Biochemist: A phenylalanine on a helix, with leucines nearby and charged residues beyond, marks this site on a DUF3887 domain-containing protein from Malaciobacter. The binder is a nanobody.

Target sequence: MKKLIYSLLFFAVILNAGMNNNNEIQMQQIKNMSAEEFSRLLASETSKSLPITLDAVTTVIKSIAFGKSVQYYKTLNLEHPRLKEIWDTKKEEFKVALFEQDSKMVCYTELLNYMIVNKNVVLKYFYTDTNHRPLFNYSVEKEDCLKFK

Starting nanobody sequence: QVQLVESGGGLVQAGGSLRLSCAASRRTYGIKSMAWFRQAPGKEREFVAKILLRSGITTYGDSVKGRFTISRDNAEYLVYLQMDSLKPEDTAVYYCAASDIGFLYGDERLFAYWGQGTQVTVSS

Computed backbone of the complex, before any changes:
Amino acid sequence: MKKLIYSLLFFAVILNAGMNNNNEIQMQQIKNMSAEEFSRLLASETSKSLPITLDAVTTVIKSIAFGKSVQYYKTLNLEHPRLKEIWDTKKEEFKVALFEQDSKMVCYTELLNYMIVNKNVVLKYFYTDTNHRPLFNYSVEKEDCLKFK
Amino acid sequence: QVQLVESGGGLVQAGGSLRLSCAASRRTYGIKSMAWFRQAPGKEREFVAKILLRSGITTYGDSVKGRFTISRDNAEYLVYLQMDSLKPEDTAVYYCAASDIGFLYGDERLFAYWGQGTQVTVSS
């Protein structure tokens, strides 16, 4: 049961891929988990596939559970010329857009939406540079997913 | 090197519809997002729509939201722009763009590859 969650949530959260929710029995079993149990399962299963490169500038390097939260550590290659230009000139606008992207990915995934909205699971995103220095962070919480109807 | 070819532009009456297509060469690689931009005479280039090819997640410029739809083919390197309820203000050259960066953020500086453009003219 718990092993099948990795493919559904891993693709939605880590690979920015759509998720097909055709297995209703497994979905219901996951929905019955506590927030803490779900968070530990998600972080554990995700970590088996890390690190993973998402695109020319983004790599997911670590995932850990902390209470009801799942933390994701992503690196941004700020030396990539096109990203560097955005970072140097429109950093705050870019951060807002990245929050919206991460929020859409998880809030539009039925299972993640349910756990965030009904079980108070929190997804935390920590962005670092390629030397692992912190850049910024944010969380996707219940209120954030309620905006996406 | 990625080559982008737009098609489907033309003349259409106000209130009408038009569908643009953009094909990306399969030779190169790692394209994570594609977008449409437009430029009317005497104006700056304007973001129209963007799609992340893996997830299908989209975003739109405010002036076209609710009227235009960006979509992709199963091949992931063929992208469409369905334009409905067209207005004379939508008259512009429409450009397809592609990036090896998978951000939804619609800044033209994120795009390394650009098509030649296709003219869309909306008459009253």
């Amino acid at each position: 049961m718990k092993k099948l969650i990795y493919s559904l949530l891993f693709f939605a959260v880590i690979l920015n891929a759509g998720m097909n929710n055709n297995n209703e029995i497994q979905m219901q079993q996951i929905k019955n988990m506590s927030a803490e149990e779900f968070s530990r399962l998600l972080a554990s299963e995700t970590s088996k596939s890390l690190p993973i490169t998402l695109d020319a500038v983004t790599t997911v390097i670590k995932s850990i559970a902390f209470g009801k939260s799942v933390q994701y550590y992503k690196t941004l290659n700020l030396e990539h010329p096109r990203l560097k230009e955005i970072w140097d000139t429109k950093k705050e606008e870019f951060k807002v857009a990245l929050f919206e992207q991460d929020s859409k990915m998880v809030c539009y995934t039925e299972l993640l939406n349910y756990m965030i909205v009904n079980k108070n699971v929190v997804l935390k995103y920590f962005y670092t540079d390629t030397n692992h220095r912190p850049l910024f962070n944010y969380s996707v919480e219940k209120e954030d997913c309620l905006k996406f109807k | 090197q990625v080559q982008l070819v737009e098609s489907g532009g033309g003349l259409v009456q106000a209130g009408g519809s038009l569908r643009l297509s953009c094909a990306a060469s399969r030779r190169t690689y790692g394209i994570k997002s594609m977008a449409w931009f437009r430029q009317a005479p005497g104006k700056e280039r304007e973001f129209v729509a963007k799609i992340l090819l893996r997830s299908g997640i989209t975003t739109y410029g405010d002036s076209v939201k609710g009227r235009f739809t960006i979509s992709r083919d199963n091949a992931e390197y063929l992208v469409y722009l369905q334009m409905d309820s067209l207005k004379p203000e939508d008259t512009a050259v429409y450009y397809c763009a592609a990036s090896d960066i998978g951000f939804l953020y619609g800044d033209e500086r994120l795009f390394a590859y650009w098509g030649q453009g296709t003219q869309v003219t909306v008459s009253s």

How do they meet?

Structural biologist: Every structure and binding effect here is a prediction, with no measurement behind it. Numbering runs sequentially along each chain, without an antibody scheme. That phenylalanine is the target's Phe94, and the nanobody's CDR3 loop covers it while CDR2 reaches toward the target's Met105. Each candidate edits the best nanobody so far, which we call the reference.

Biochemist: What do Asp100Met and Phe103Val do?

Structural biologist: In CDR3, Asp100 forms a salt bridge with target Arg82 and a backbone hydrogen bond with Ala56. Phe103 nestles among target Val57, Leu76, Leu83, Phe94 and Leu98. The candidate comes out far behind in the prediction. No reliable pose emerges, so lost charge pairing and reduced hydrophobic bulk are only plausible causes.

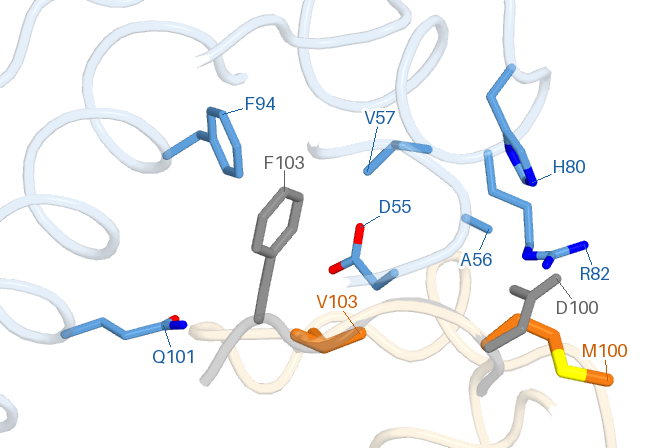
Asp100Met and Phe103Val are overlaid on the reference pose near target Arg82 and Phe94, with old side chains gray, new ones orange and target residues blue. The close-ups each come from a single predicted structure, whose polar contacts are dashed; only those that persist from model to model count as bonds in the text.

Biochemist: And Tyr105Asn with Phe111Trp, also in CDR3?

Structural biologist: Tyr105 lies against target Ile86, Glu93, Phe94 and Ala97, hydrogen bonding to Glu93, while Phe111 grazes Arg82. The pair is predicted to diminish binding. Asn105 keeps only Ala97 and Trp111 finds no lasting partner, suggesting that the tyrosine's packing is missed.

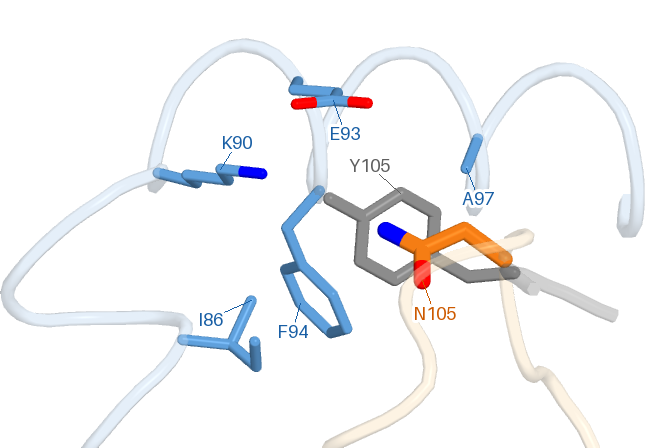
Tyr105Asn appears beside target Ile86, Glu93, Phe94 and Ala97.

Biochemist: What about Tyr105Arg with Asp107Leu?

Structural biologist: Like Tyr105, the binder's Asp107 touches target Ile86, and it also pairs with Lys90. Here the prediction puts the candidate far behind. Arg105 touches target Ala97 and bridges to Glu100 but leaves Phe94, and Leu107 keeps only Ile86. The new salt bridge apparently cannot repay the lost bridge and packing.

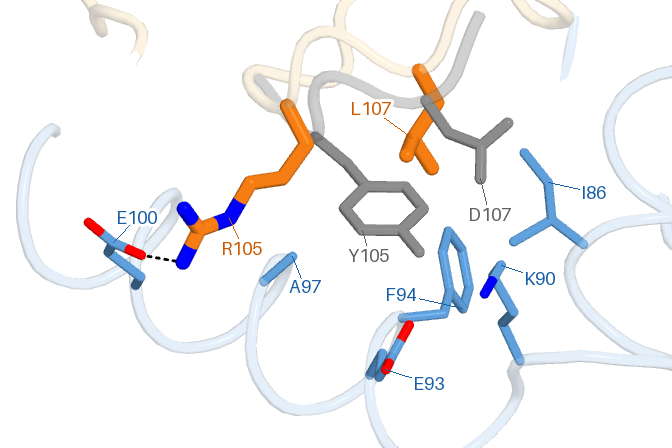
Tyr105Arg and Asp107Leu are shown with target Ile86, Lys90, Ala97 and Glu100.

Biochemist: How do Ser55Asn and Asp100Asn fare?

Structural biologist: Ser55 in CDR2 touches target Asn16, Ala17 and Met105, with a backbone hydrogen bond to Asn16, and Asp100 pairs with target Arg82. These edits are predicted to diminish binding sharply. Asn55 merely brushes Met105. Asn100 keeps the backbone bond to target Ala56 but loses the salt bridge, and binder Leu110 loses its bond to Arg82. The charge probably matters, though neither edit is isolated.

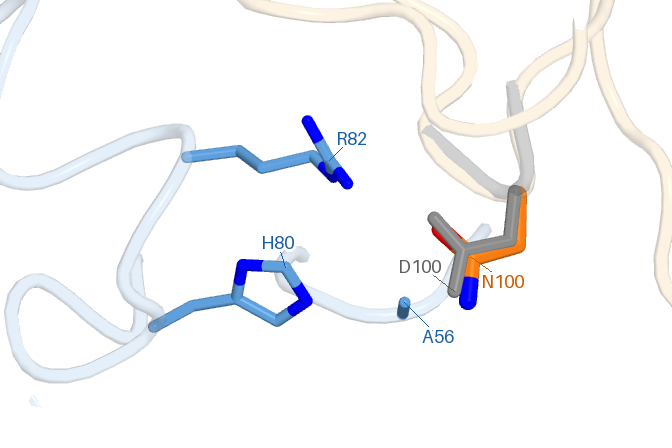
Asp100Asn sits near target Ala56, His80 and Arg82.

Biochemist: What of Phe103Gln with Tyr105Arg?

Structural biologist: Both old rings rest on target Phe94 and its neighbors. The candidate comes out behind in the prediction. Gln103 only skims target Asp55, Ala97, Leu98 and Gln101, and Arg105 touches Ala97. Polar side chains at both positions probably leave the hydrophobic patch poorly covered.

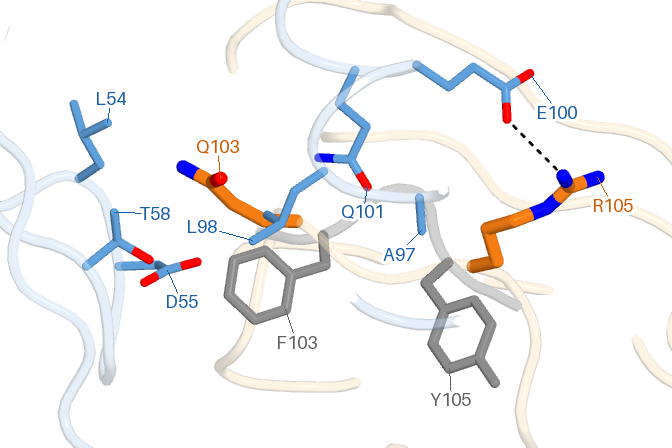
Phe103Gln and Tyr105Arg appear with target Asp55, Ala97, Leu98 and Gln101.

Biochemist: Suppose the edits are Asp100His and Tyr105Asp?

Structural biologist: They replace the partner of target Arg82 and a ring lying against Phe94. This candidate falls far behind in the prediction, with no trustworthy pose from which to read new contacts. Histidine presumably forfeits the salt bridge, and the new aspartate might repel target Glu93.

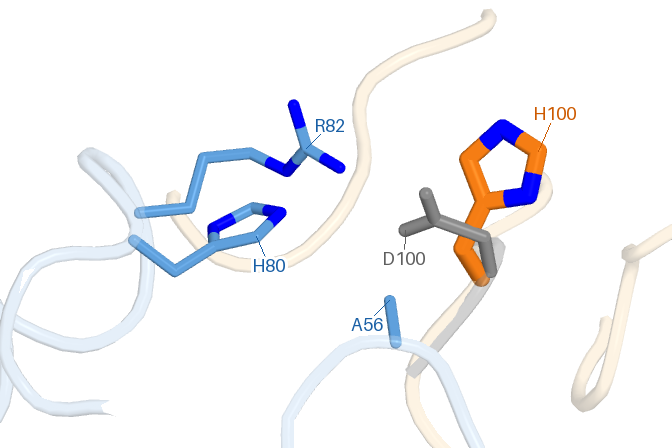
Asp100His is overlaid on the reference pose beside target Ala56, His80 and Arg82.

Biochemist: Farther along CDR3, what about Arg109Trp and Leu110Gln?

Structural biologist: Arg109 bridges to target Glu85, hydrogen bonds to Thr89 and touches Ile86, though it lies near the like charge of Lys90. Leu110 touches Ile86 and bonds to Arg82 through its backbone. Replacing them is predicted to diminish binding greatly. Trp109 just rests on Glu85, and Gln110 keeps only the backbone bond. Lost polar pairing and lost cover over Ile86 may both contribute.

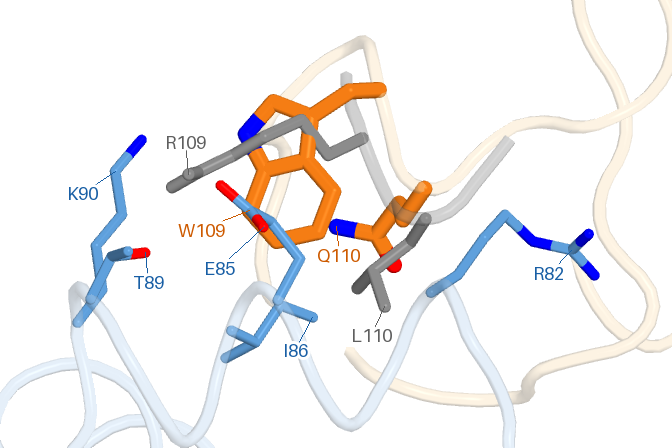
Arg109Trp and Leu110Gln are drawn with target Arg82, Glu85, Ile86 and Thr89.

Biochemist: And Ser55Arg with Arg109Tyr?

Structural biologist: Ser55 has its backbone bond to target Asn16, and Arg109 its links to Glu85 and Thr89. The prediction places this candidate behind. Arg55 hydrogen bonds to target Thr109 and the Met105 backbone, but binder Tyr109 merely leans on Glu85. The lost salt bridge may outweigh those new bonds.

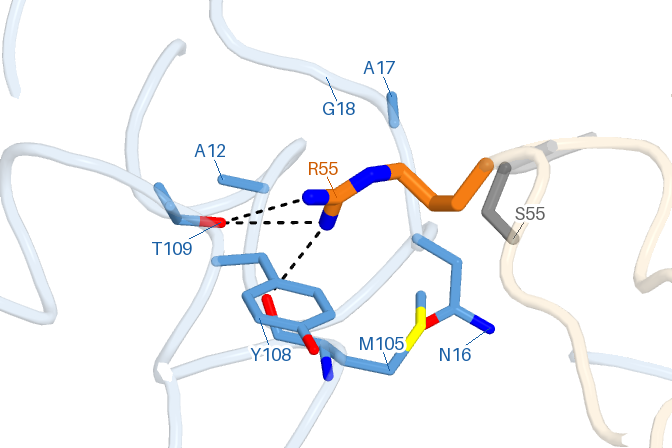
Ser55Arg is shown among target Asn16, Ala17, Met105 and Thr109.

Biochemist: What happens with Arg54Asn and Gly102Ser?

Structural biologist: Arg54 in CDR2 lies along target Leu15, Asn16 and Ala17, while the Gly102 backbone bonds to target Asp55 and Gln101. Predicted binding is about unchanged. Asn54 has no stable contact, and Ser102 keeps the backbone bonds while pressing against Asp55. The arginine's contacts may be dispensable, unless the serine compensates.

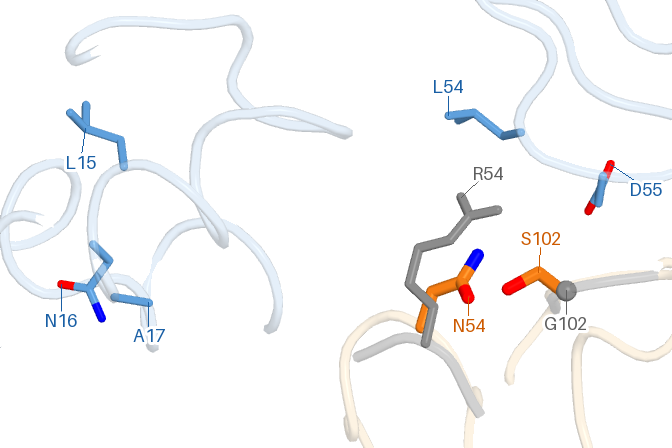
Arg54Asn and Gly102Ser appear with target Leu15, Asn16, Ala17 and Asp55.

Biochemist: How about Leu52Gln with Tyr105Gln?

Structural biologist: Leu52 in CDR2 touches target Gln101, and Tyr105 spans Ile86, Glu93, Phe94 and Ala97. The candidate comes out roughly level in the prediction. Gln52 shifts to target Asn16, and Gln105 holds both Phe94 and Ala97. Reaching that pair may suffice even without a ring.

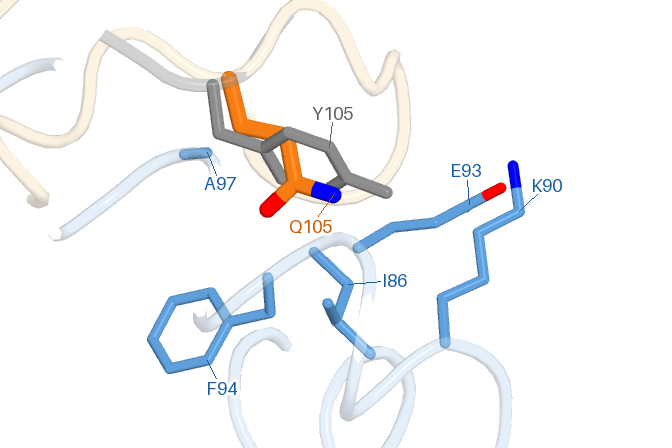
Tyr105Gln lies beside target Glu93, Phe94 and Ala97.

Biochemist: What do Ile57Thr and Leu104Arg give?

Structural biologist: Ile57 in CDR2 rests against target Lys104 and Met105. Binder Leu104 touches target Gln101 and bonds to it through the backbone. The edits are predicted to diminish binding severely. Thr57 loses its hold, and neighboring CDR2 contacts go too. Arg104 keeps Gln101 but approaches the target's Lys104, so charge repulsion is a likely contributor.

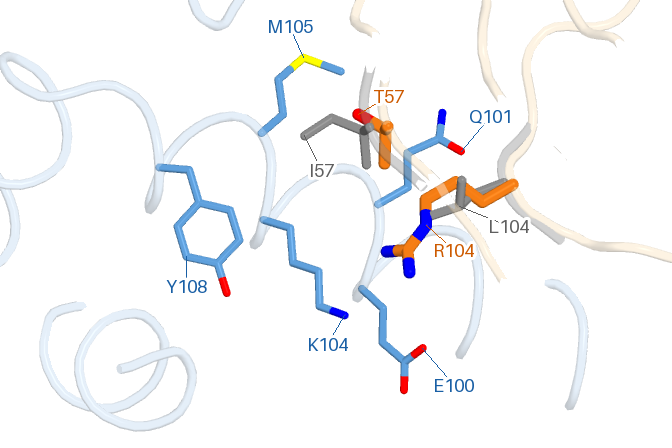
Ile57Thr and Leu104Arg are shown near target Gln101, Lys104 and Met105.

Biochemist: And Ile57Leu with Tyr105Phe?

Structural biologist: Ile57 has those contacts with target Lys104 and Met105, and Tyr105 has its packing and its hydrogen bond to Glu93. This pair is predicted to boost binding and becomes the reference. Leu57 additionally reaches target Tyr108. Phe105 gives up the hydrogen bond but keeps the packing and adds target Lys90. Broader nonpolar contact probably helps, though the credit cannot be divided.

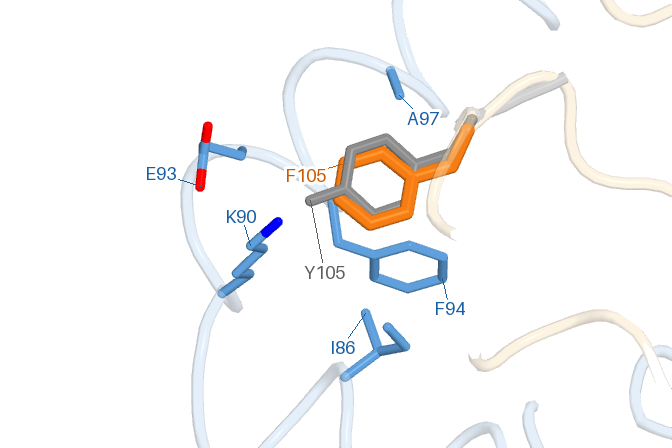
Tyr105Phe is drawn with target Ile86, Lys90, Glu93, Phe94 and Ala97.

Biochemist: From there, what about Tyr29Phe and Leu57Phe?

Structural biologist: Tyr29 in CDR1 has no consistent target contact, while Leu57 meets target Lys104, Met105 and Tyr108. The prediction is essentially a tie, so the reference stays. Phe29 remains unengaged and Phe57 meets the same residues, so the larger side chain seems to add little.

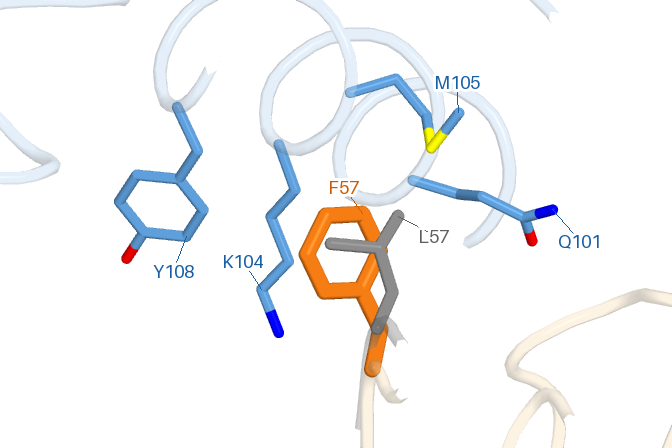
Leu57Phe sits by target Lys104, Met105 and Tyr108.

Biochemist: How do Ile101Leu and Gly106Pro fare?

Structural biologist: In CDR3, Ile101 touches target Val57, and Gly106 has no regular partner. The candidate comes out ahead in the prediction, and both edits join the reference. Leu101 reaches target His80 as well as Val57. Pro106 still makes no lasting contact but might stiffen the loop, so either edit could be responsible.

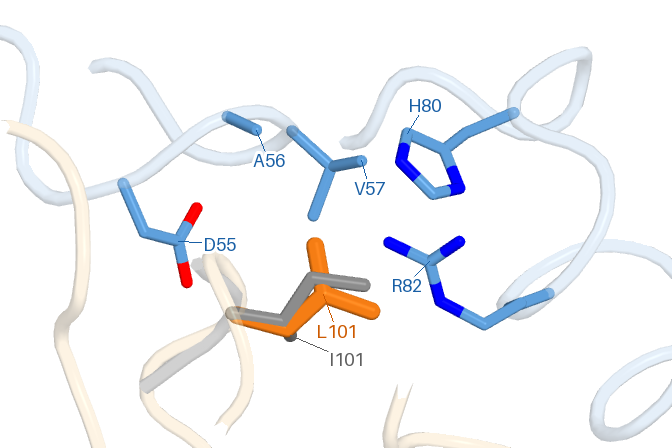
Ile101Leu appears beside target Val57 and His80.

Biochemist: What about Phe103Ser with Leu104Ile?

Structural biologist: Phe103 now contacts target Val57, Leu76, Phe94 and Leu98, and Leu104 still holds Gln101. These edits are predicted to diminish binding. Ile104 keeps Gln101 and adds target Glu100, but Ser103 only grazes Phe94 and Gln101. A small polar residue probably leaves the hydrophobic patch underfilled.

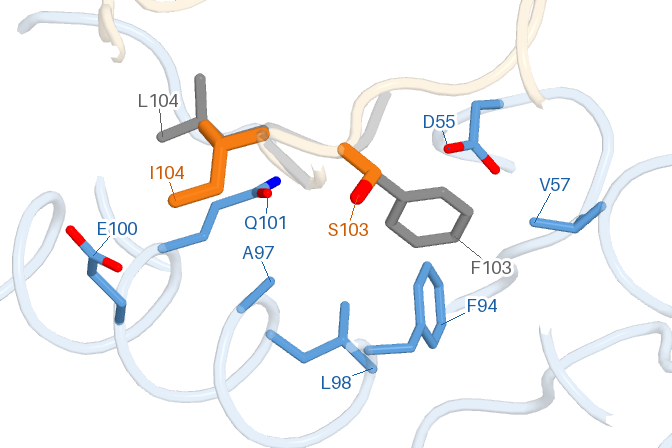
Phe103Ser and Leu104Ile are shown with target Phe94, Leu98, Glu100 and Gln101.

Biochemist: And Leu57Gln with Leu104Thr?

Structural biologist: Leu57 lies against target Lys104, Met105 and Tyr108, and Leu104 against Gln101. Predicted binding hardly moves, and the reference stands. Gln57 turns to hydrogen bond with the Gln101 backbone, and Thr104 adds its own bond to that residue. These polar contacts may offset the lost packing.

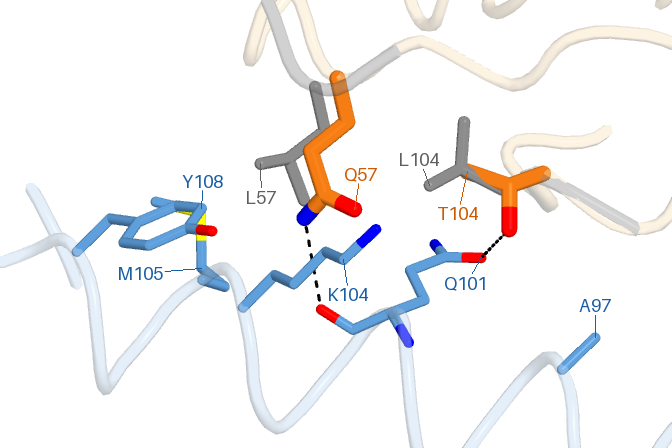
Leu57Gln and Leu104Thr appear near target Gln101, Lys104, Met105 and Tyr108.

Biochemist: What comes of Phe105Val and Leu110Trp?

Structural biologist: Phe105 covers target Ile86, Lys90, Glu93, Phe94 and Ala97, and Leu110 shares Ile86. The candidate lands far behind in the prediction. Val105 retains only Phe94, while Trp110 reaches target Leu83, Ile86 and Phe94 and makes a backbone bond to Arg82. Valine may be too short, and the tryptophan's bulk could carry its own cost.

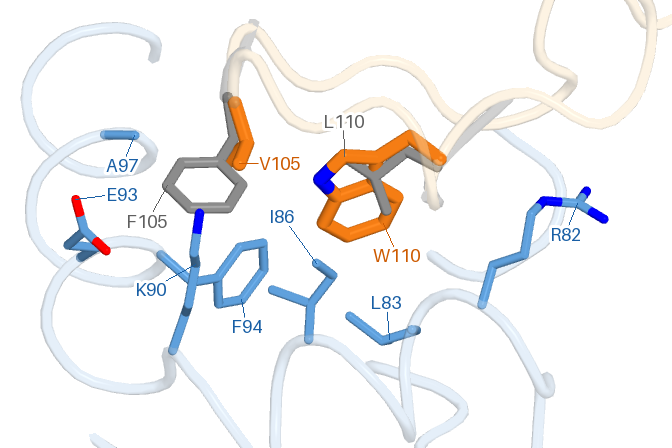
Phe105Val and Leu110Trp are drawn among target Arg82, Leu83, Ile86 and Phe94.

Biochemist: And Phe103Leu with Phe111Ser?

Structural biologist: Phe103 sits among target Val57, Leu76, Phe94 and Leu98, while Phe111 brushes Arg82. The two designs come out about even in the prediction, so the reference stays. Ser111 still brushes Arg82, and Leu103 keeps only Phe94. The contacts do not explain the tie, though leucine may supply enough hydrophobic bulk.

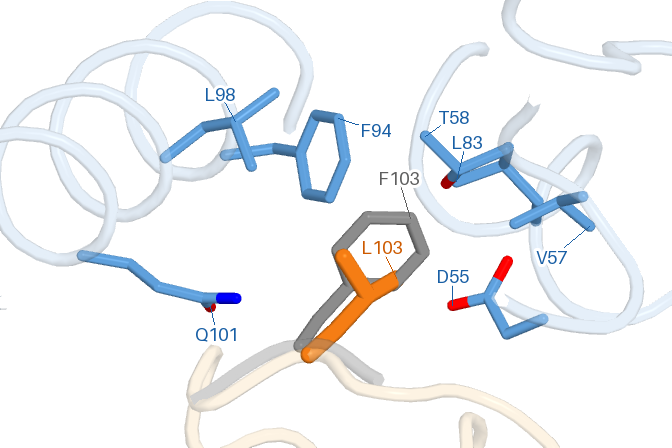
Phe103Leu is shown with target Val57, Leu83, Phe94 and Leu98.

Biochemist: Which design is best overall?

Structural biologist: The one carrying Ile57Leu, Ile101Leu, Tyr105Phe and Gly106Pro. It comes out far ahead of the start in the prediction, with a confidently modelled interface.

Final nanobody sequence: QVQLVESGGGLVQAGGSLRLSCAASRRTYGIKSMAWFRQAPGKEREFVAKILLRSGLTTYGDSVKGRFTISRDNAEYLVYLQMDSLKPEDTAVYYCAASDLGFLFPDERLFAYWGQGTQVTVSS

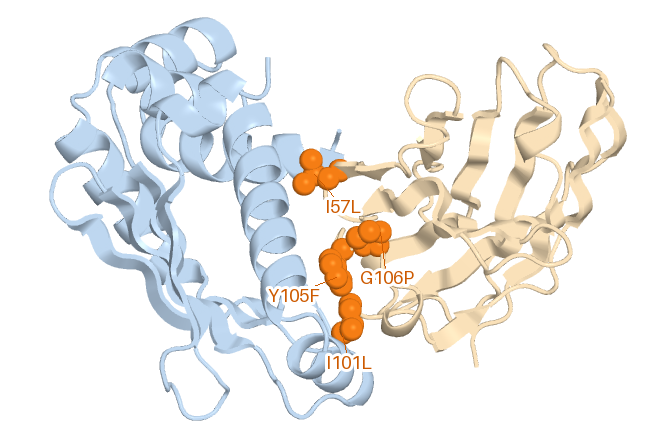
The whole final complex shows the target in pale blue and the binder in pale orange, with side chains that differ from the start as orange spheres.

Biochemist: So what does this target want from a binder?

Structural biologist: Because the edits come in pairs, lessons about single positions are inferences. The predictions favor a CDR3 that covers target Phe94 with sizeable hydrophobic side chains. Binder position 103 suits phenylalanine or leucine. Position 105 should reach both target Phe94 and Ala97, as phenylalanine, tyrosine and glutamine do.

Around that core, they favor keeping binder Asp100, Asp107 and Arg109 paired with target Arg82, Lys90 and Glu85, respectively, and keeping binder Leu110 against Ile86. Leucines at binder positions 57 and 101 and proline at 106 accompany the predicted gains, though 57 also tolerates phenylalanine or glutamine. The predictions argue against removing those salt bridges, putting small or polar residues at 103, putting short or charged ones at 105, or placing a positive charge beside the target's Lys104.